The binder covers a surface of a Nudix hydrolase domain-containing protein made mostly of strands and loops, with a short stretch of helix at one edge. Hydrophobic side chains there lie among charged ones and glycine-containing loops. The binder itself is a helical minibinder of 75 residues.

Target sequence: MAAPNGSRCFTWNSPGHISPMTVRPVVKRTARAVLLDGDDLILIKRTKPGVDPYWVTPGGGVEPEDETVVDALHREVHEELGAKIVDVVPCFVDTVEHIGEDGGATGVKVQHFFVCRLESMDIGLRHGPEIEEPCGEYEIVHVPFTRVGIASVHLVPLSLRHYLDGNIEGVRAMHAPDLG

Starting binder: DEELLEQARKAFPGMPDDRIEKLANMIVFEAKKAKANKKKSKEENFYEALDDIVDMFDNEADKRILAKVLRKYMA

In silico complex, binder last:
Amino acid sequence: MAAPNGSRCFTWNSPGHISPMTVRPVVKRTARAVLLDGDDLILIKRTKPGVDPYWVTPGGGVEPEDETVVDALHREVHEELGAKIVDVVPCFVDTVEHIGEDGGATGVKVQHFFVCRLESMDIGLRHGPEIEEPCGEYEIVHVPFTRVGIASVHLVPLSLRHYLDGNIEGVRAMHAPDLG
Amino acid sequence: DEELLEQARKAFPGMPDDRIEKLANMIVFEAKKAKANKKKSKEENFYEALDDIVDMFDNEADKRILAKVLRKYMA
């Protein structure tokens, strides 16, 4: 059955107090790179004690010191890979619940994904939280940017895996000259 | 760790024991990593740890259960 939100000029919430959460507040943002190096996608393979390996895009939370989400992207990529990137184009936005103390949602986390190209990488310049994890492994890997290549790893989050599987041609085309 | 394993088993009763252990290991790891950041509040540390784990789950109900287990562990 439908909870027809907004579209029906809600007469809504007559019973009791109104809490029209038609647009939940954004309480956290992350910036992540769909980072291309030629025909390869660069990912970070995470291996933790007693946990099966999984693969994530370079990136992380936007901090107060970041002027923009794209600034956070550059900072995170430099921290995690020692890398510089170019041709940064937004490609995917994933909105997930930000879960409150009682297990209910208090707002949303917005995950901003940008397709971009690798300019340079110097793993000697890496820094940040992974330095403080003696029991975990952090490995920069190249995976063919194809449906088969992406399917060969446990890419997290699942929403990104679905997006890439359905849109790989479009993501490759984001750097086409006629796109602008 | 034994108390966390019991909480996780109780919270996810259909989950196989090896996956419960993997989840518990992840919770311990992320809680320790978040706690190391002395510049952030306890609430901020909780959400950072939660965010690093929650993307491993596919549905919102399981994410809410995870949040309760993590909050109790980090309290």

The structures are models, and every effect on binding described here comes from a calculation rather than an experiment.

At the start, the binder's second helix lies along the target's Lys48 to Tyr54 segment. Its third helix reaches target Lys28, His98, Lys109 and Pro157, and its fourth meets target Glu97 to Gly103. Each mutant is built on the best design so far and compared with it, and all substitutions are in the binder.

The first mutant is p.Lys22Ala, in the second helix, where the lysine rests against target Gly50 and forms a salt bridge with target Asp52. It underperforms in silico and is dropped. The model cannot place it reliably, so its contacts are unknown, but alanine has neither the reach nor the charge to pair with that aspartate.

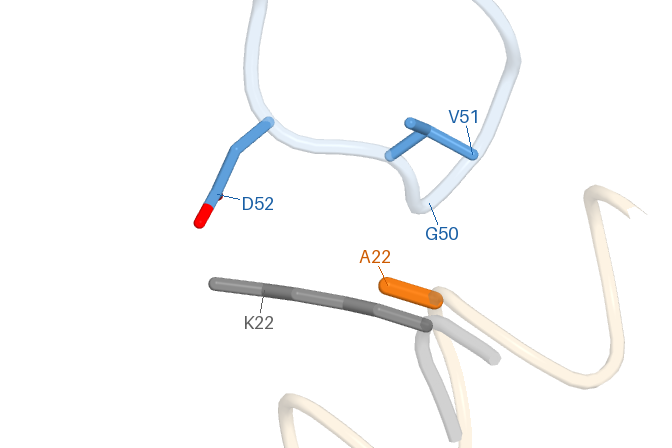
The p.Lys22Ala substitution beside target Gly50, Val51 and Asp52, with the old side chain gray, the new one orange and target residues blue. Dashes in these pictures mark polar contacts in a single prediction; the text goes by what most predictions agree on, which may be fewer bonds.

In the third helix, p.Asp55Ser replaces an aspartate that pairs with target Lys109 and leans on Pro157. Predicted affinity is essentially unchanged, and the aspartate stays. Serine only grazes target Val156. This salt bridge seems dispensable, perhaps because binder Asp51 also pairs with Lys109.

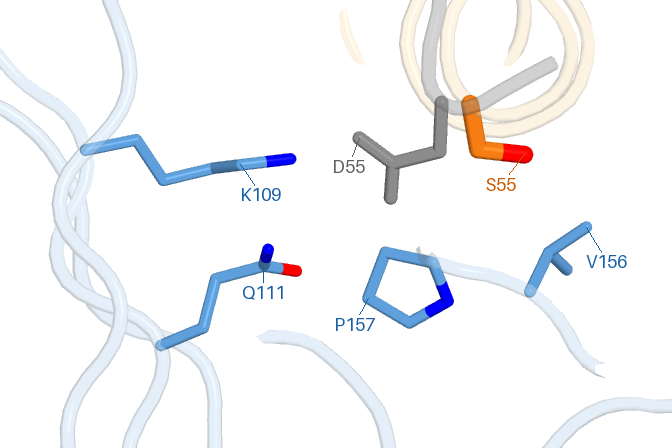
The p.Asp55Ser substitution with target Lys109, Gln111, Val156 and Pro157.

Next, p.Asn59Tyr changes a residue in the loop after the third helix that has no persistent target contact. Predicted affinity increases greatly, making this the best design so far. The tyrosine makes no lasting contact either. Elsewhere, binder Asp58 gains a salt bridge with target Arg161, Asn25 settles against target Gly50, and Glu60 no longer crowds the like-charged target Glu97, although salt bridges to target Lys28 and Glu97 are lost. The benefit is probably indirect, possibly through the shape of the loop.

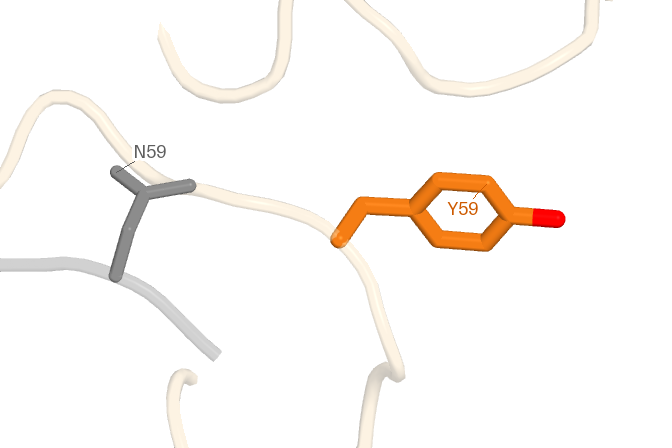
The p.Asn59Tyr substitution, with the old binder laid onto the new pose and no target residue close enough to draw.

One mutant combines p.Glu30Phe and p.Asp58Phe. Glu30, in the second helix, now has no stable contact, while Asp58 lies against target Leu158 and pairs with Arg161. The mutant underperforms badly in silico and is discarded. No trustworthy pose emerges. Losing the arginine's partner is a plausible cost, but the effects of the two phenylalanines cannot be separated.

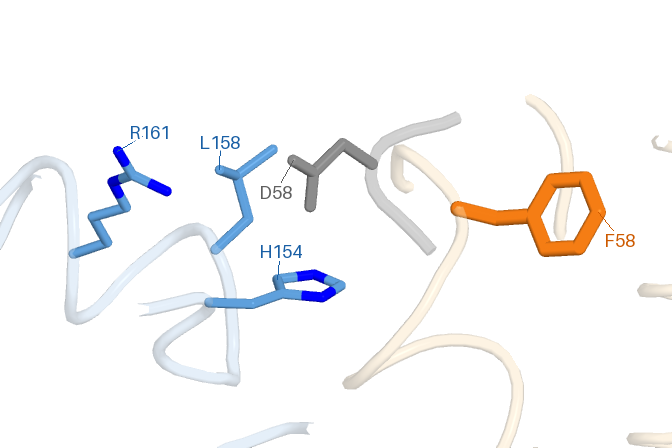
The p.Asp58Phe substitution with target His154, Leu158 and Arg161.

Another pairs p.Lys33Met with p.Met56Tyr. Lys33, in the second helix, bridges to target Glu130 and touches Cys135, though it sits near the like-charged Arg46. Met56, in the third helix, rests on target Tyr54. Predicted affinity decreases sharply, so neither is kept. Met33 retains the Cys135 contact, and Tyr56 hydrogen-bonds to target Arg32 while meeting target Tyr54, Val56 and Val156. The whole binder shifts, however, and loses packing at target Gly50 and Asp52. That shift or the missing salt bridge may outweigh the new contacts, and either substitution could be responsible.

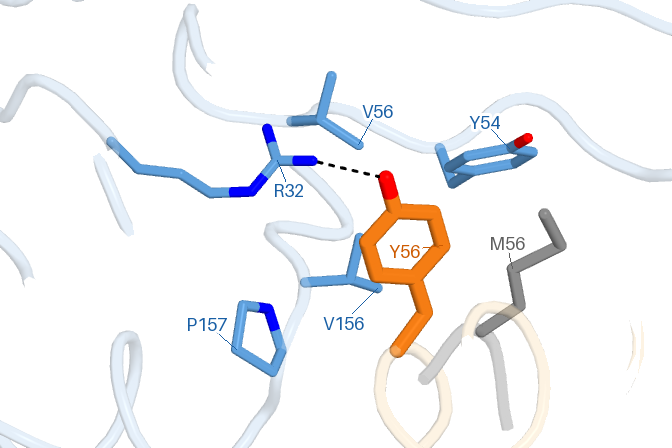
The p.Met56Tyr substitution with target Arg32, Tyr54, Val56, Val156 and Pro157.

On its own, p.Glu30Asn removes the charge from a glutamate that currently holds no steady contact. This mutant underperforms in silico and is set aside. Asn30 hydrogen-bonds to target Lys48, while binder Asp58 comes away from target Leu158. Glu30 pairs with Lys48 in the starting model, so its charge may help even when no salt bridge persists.

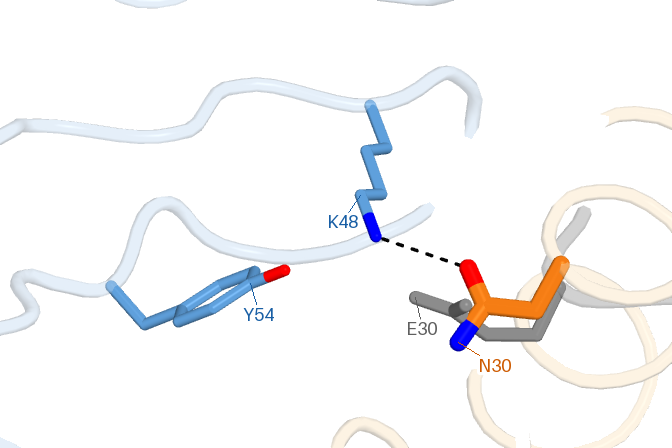
The p.Glu30Asn substitution with target Lys48 and Tyr54.

In the third helix, p.Asp51Ile comes together with p.Asp55Ser. Asp51 forms a salt bridge with target Lys109, and Asp55 now just brushes target Gln111, Val156 and Pro157. A large decrease in predicted affinity follows, and the pair is rejected. The pose is too uncertain to read. Since Ser55 was tolerated in the starting design, suspicion falls on Ile51, or on removing both acids near the lysine at once.

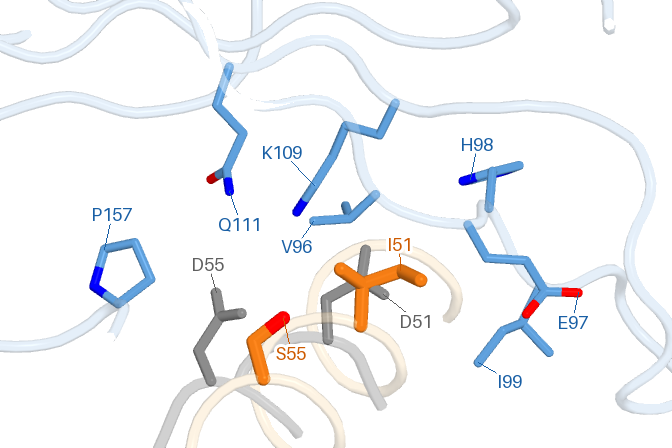
The p.Asp51Ile and p.Asp55Ser substitutions with target Val96 to Ile99, Lys109, Gln111 and Pro157.

The substitution p.Met15Leu lies in the loop before the second helix, where methionine has no regular contact with the target. Predicted affinity decreases, so methionine remains. Leucine also stays off the target. Binder Met56 gains contacts with target Val51, Asp52 and His154, and Asn25 leaves target Gly50, but these changes offer no clear explanation.

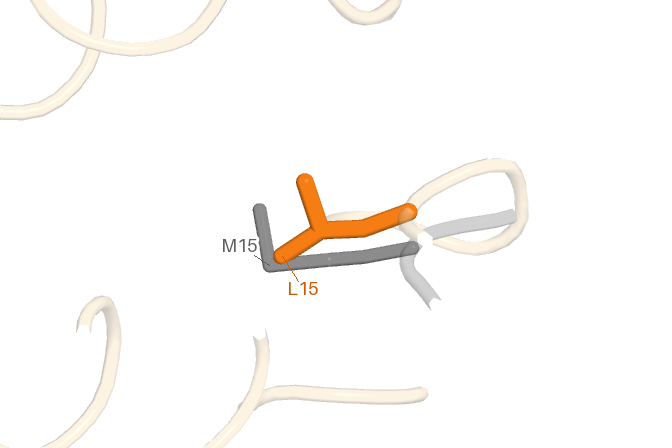
The p.Met15Leu substitution, with no target residue near enough to show.

At the N-terminus, p.Asp1Met replaces another residue without a lasting target contact. The mutant outperforms the best design so far in silico and takes its place. Met1 does not engage the target. Binder Phe29, Asp55 and Met56 gain packing on target Gly136, Val156 and Val51 respectively, while Tyr47 loses its hydrogen bond to the target Ile99 backbone. How the terminus would cause this is unclear.

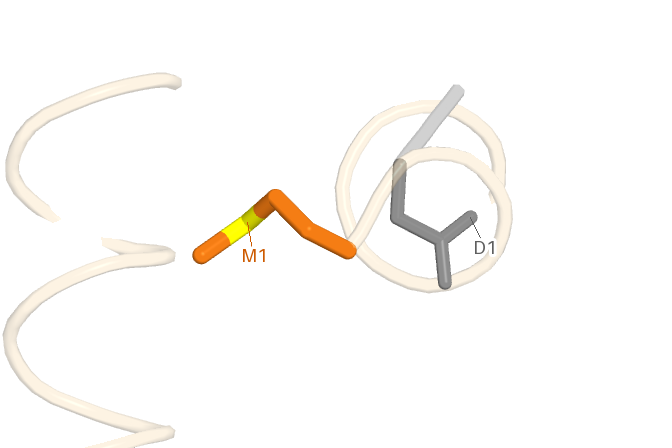
The p.Asp1Met substitution, with no target residue within drawing range.

With p.Phe29Tyr, a hydroxyl is added to a second-helix ring that sits against target Lys48, Pro49, Cys135 and Gly136. Predicted affinity holds about level, and phenylalanine is retained. Tyrosine keeps Lys48 and Pro49 but trades the Cys135 and Gly136 contacts for packing and a hydrogen bond with target Glu137. That looks like an even exchange, with the ring probably doing the main work.

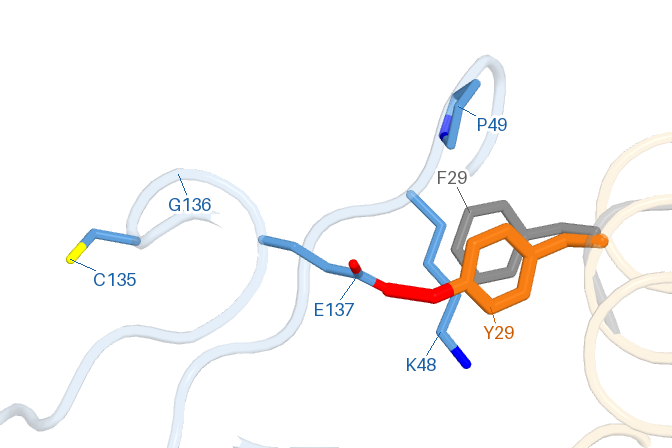
The p.Phe29Tyr substitution with target Lys48, Pro49, Cys135, Gly136 and Glu137.

In the same helix, p.Glu21Gln neutralizes a glutamate that has no consistent partner on the target. The mutant performs about equally in silico and is not adopted. Glutamine finds no partner either, which suggests that this charge matters little to the interface.

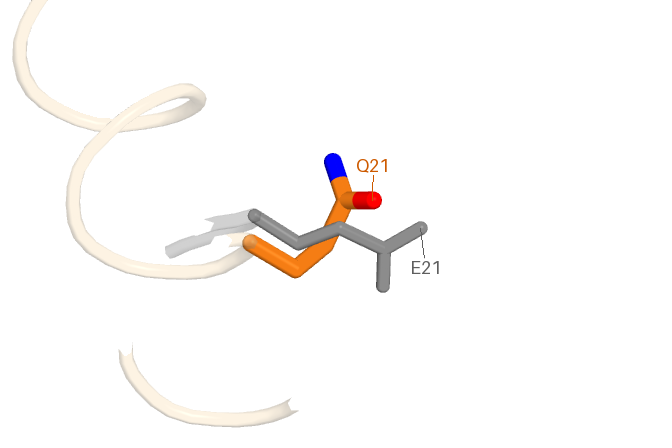
The p.Glu21Gln substitution, with no target residue close enough to appear.

The mutant with p.Tyr47Gln and p.Asp51Asn puts two amides in the third helix. Tyr47 rests on target Lys28 and His98, and Asp51 pairs with target Lys109. It underperforms in silico, and both substitutions are dropped. Gln47 keeps His98 and hydrogen-bonds to the target Ile99 backbone, but Asn51 hardly reaches Lys109, and binder Arg64 loses its packing on Ile99. The missing salt bridge is a likely cost, though this pair does not isolate it.

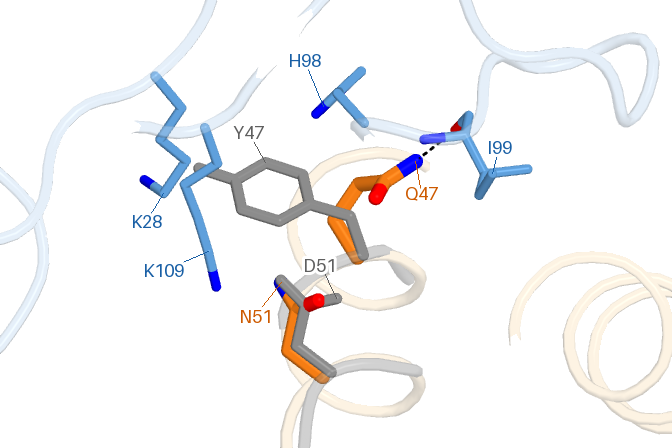
The p.Tyr47Gln and p.Asp51Asn substitutions with target Lys28, His98, Ile99 and Lys109.

Near the start of the third helix, p.Glu43Phe replaces a glutamate that only skims target Gly100 and Glu101. Predicted affinity decreases steeply, so the glutamate stays. The ring does lie against Glu101, but binder Arg64 loses both its salt bridge with target Glu97 and its contact with Ile99. The added bulk may disturb how the binder sits on this strand and loop.

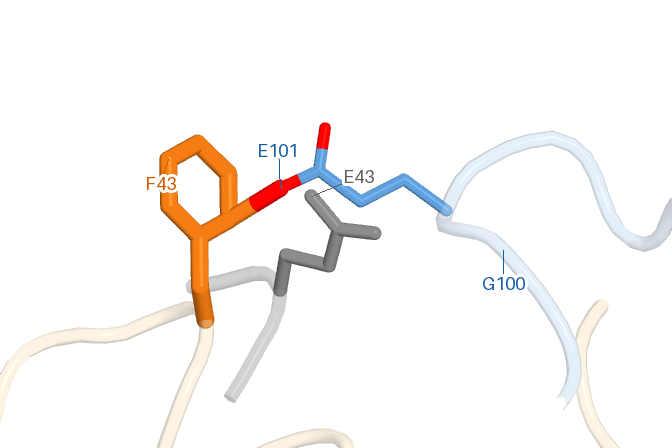
The p.Glu43Phe substitution with target Gly100 and Glu101.

The substitution p.Lys22Arg keeps the positive charge of a lysine that both packs against target Asp52 and forms a salt bridge with it. In silico, the mutant underperforms and is not kept. Arginine preserves the salt bridge without the packing. Taken with the alanine result, this suggests that lysine's shape matters as well as its charge.

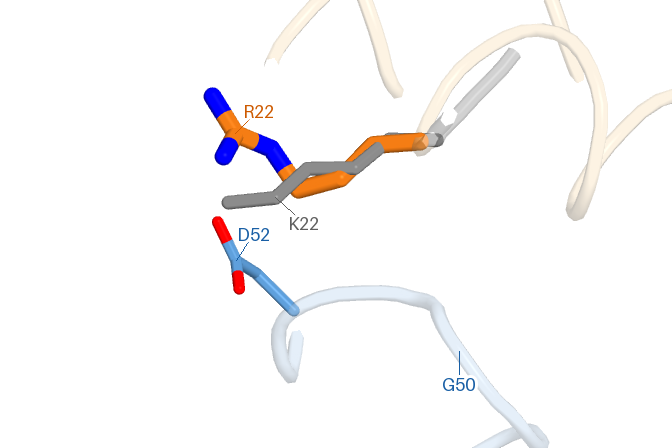
The p.Lys22Arg substitution with target Gly50 and Asp52.

Now p.Met56Tyr is combined with p.Arg71Gly. Met56 at this stage touches target Val51, Asp52, Tyr54 and His154, while Arg71, in the fourth helix, makes only glancing contact with target Glu101 to Gly103. Predicted affinity increases, and this becomes the best design so far. Tyr56 fits against Val51, Tyr54 and His154 and hydrogen-bonds to the Asp52 backbone. Gly71 hardly touches the target, but binder Arg64 and Lys68 gain packing on target Gly103 and Asp102. The hydrogen bond or a closer fourth helix could explain the gain. Because Tyr56 also appeared in a much poorer mutant, where it sat differently, it cannot take the credit alone.

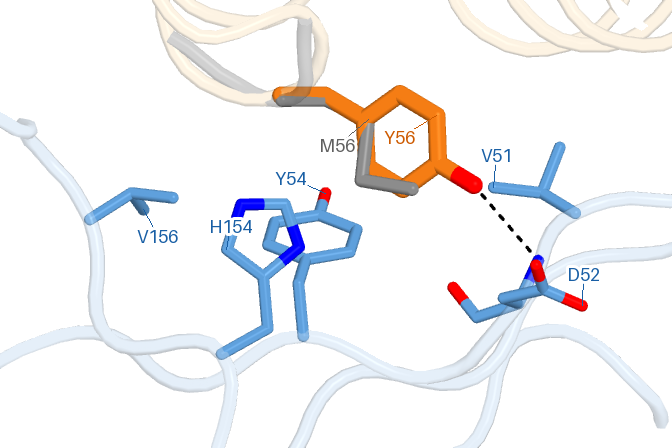
The p.Met56Tyr substitution with target Val51, Asp52, Tyr54, His154 and Val156.

In the third helix, p.Tyr47Asn accompanies p.Phe57Met. Tyr47 now lies along target His98, Ile99 and Gly100, and Phe57 has no sustained target contact. This mutant outperforms the best design so far in silico, and both substitutions are kept. Asn47 holds on to His98 and hydrogen-bonds to the Ile99 backbone, while Met57 stays off the target. Binder Lys42 gains contact with target Glu101, and Asp58 moves from target Leu158 to His154. A small amide may suit this strand's backbone, but Gln47 made the same bond in a mutant that lost ground, and Met57 may contribute indirectly.

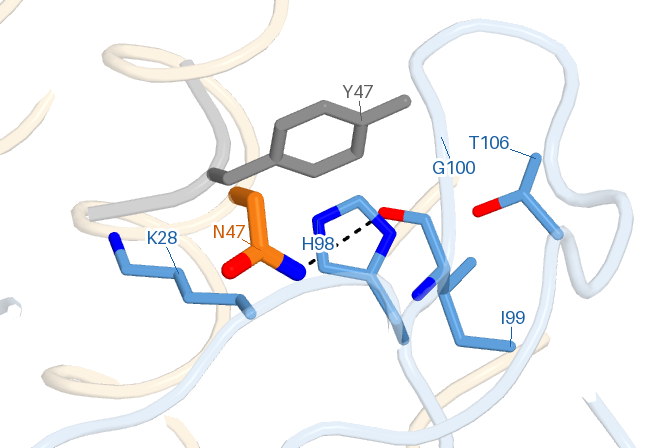
The p.Tyr47Asn substitution with target Lys28, His98, Ile99, Gly100 and Thr106.

That mutant is the best overall. It carries p.Asp1Met, p.Tyr47Asn, p.Met56Tyr, p.Phe57Met, p.Asn59Tyr and p.Arg71Gly, has a confidently modelled interface, and far outperforms the starting design in silico.

Final binder: MEELLEQARKAFPGMPDDRIEKLANMIVFEAKKAKANKKKSKEENFNEALDDIVDYMDYEADKRILAKVLGKYMA

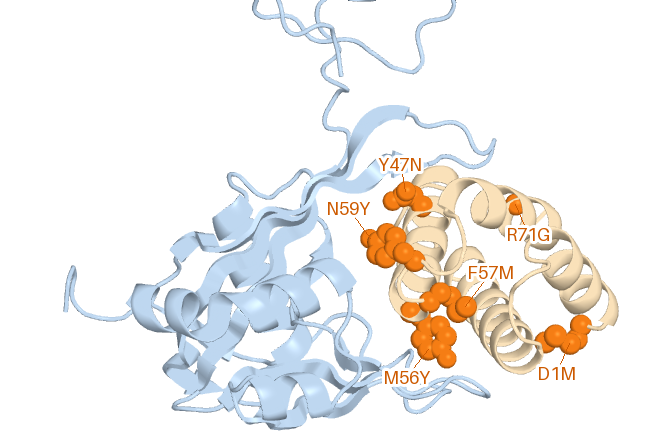
The whole final complex, with the target pale blue, the binder pale orange and side chains that differ from the start as orange spheres.

Along the target's Lys48 to Tyr54 segment, the predictions favor lysine at binder position 22 for Asp52, glutamate at 30 near Lys48, and an aromatic ring at 29 against Lys48 and Pro49. Binder Met26 and Tyr56 cover target Val51 and Tyr54, with the tyrosine's benefit seen only in combination.

Across the rest of the site, they favor keeping aspartate at binder position 51 for target Lys109 and at 58 for Arg161, although both were changed only in pairs. In the final model, binder Asn47 bonds to the target Ile99 backbone, and Arg64 packs on Ile99 while pairing with target Glu97. Away from direct contact, tyrosine at binder position 59 and methionine at 1 help, while 21 and 55 tolerate the neutral polar residues tried.

The predictions argue against alanine or arginine at binder position 22, phenylalanine at 43, leucine at 15, and stripping out the acids that face the target's basic residues. A new contact is not enough on its own, since several mutants gain one and still lose predicted affinity as contacts elsewhere slip away.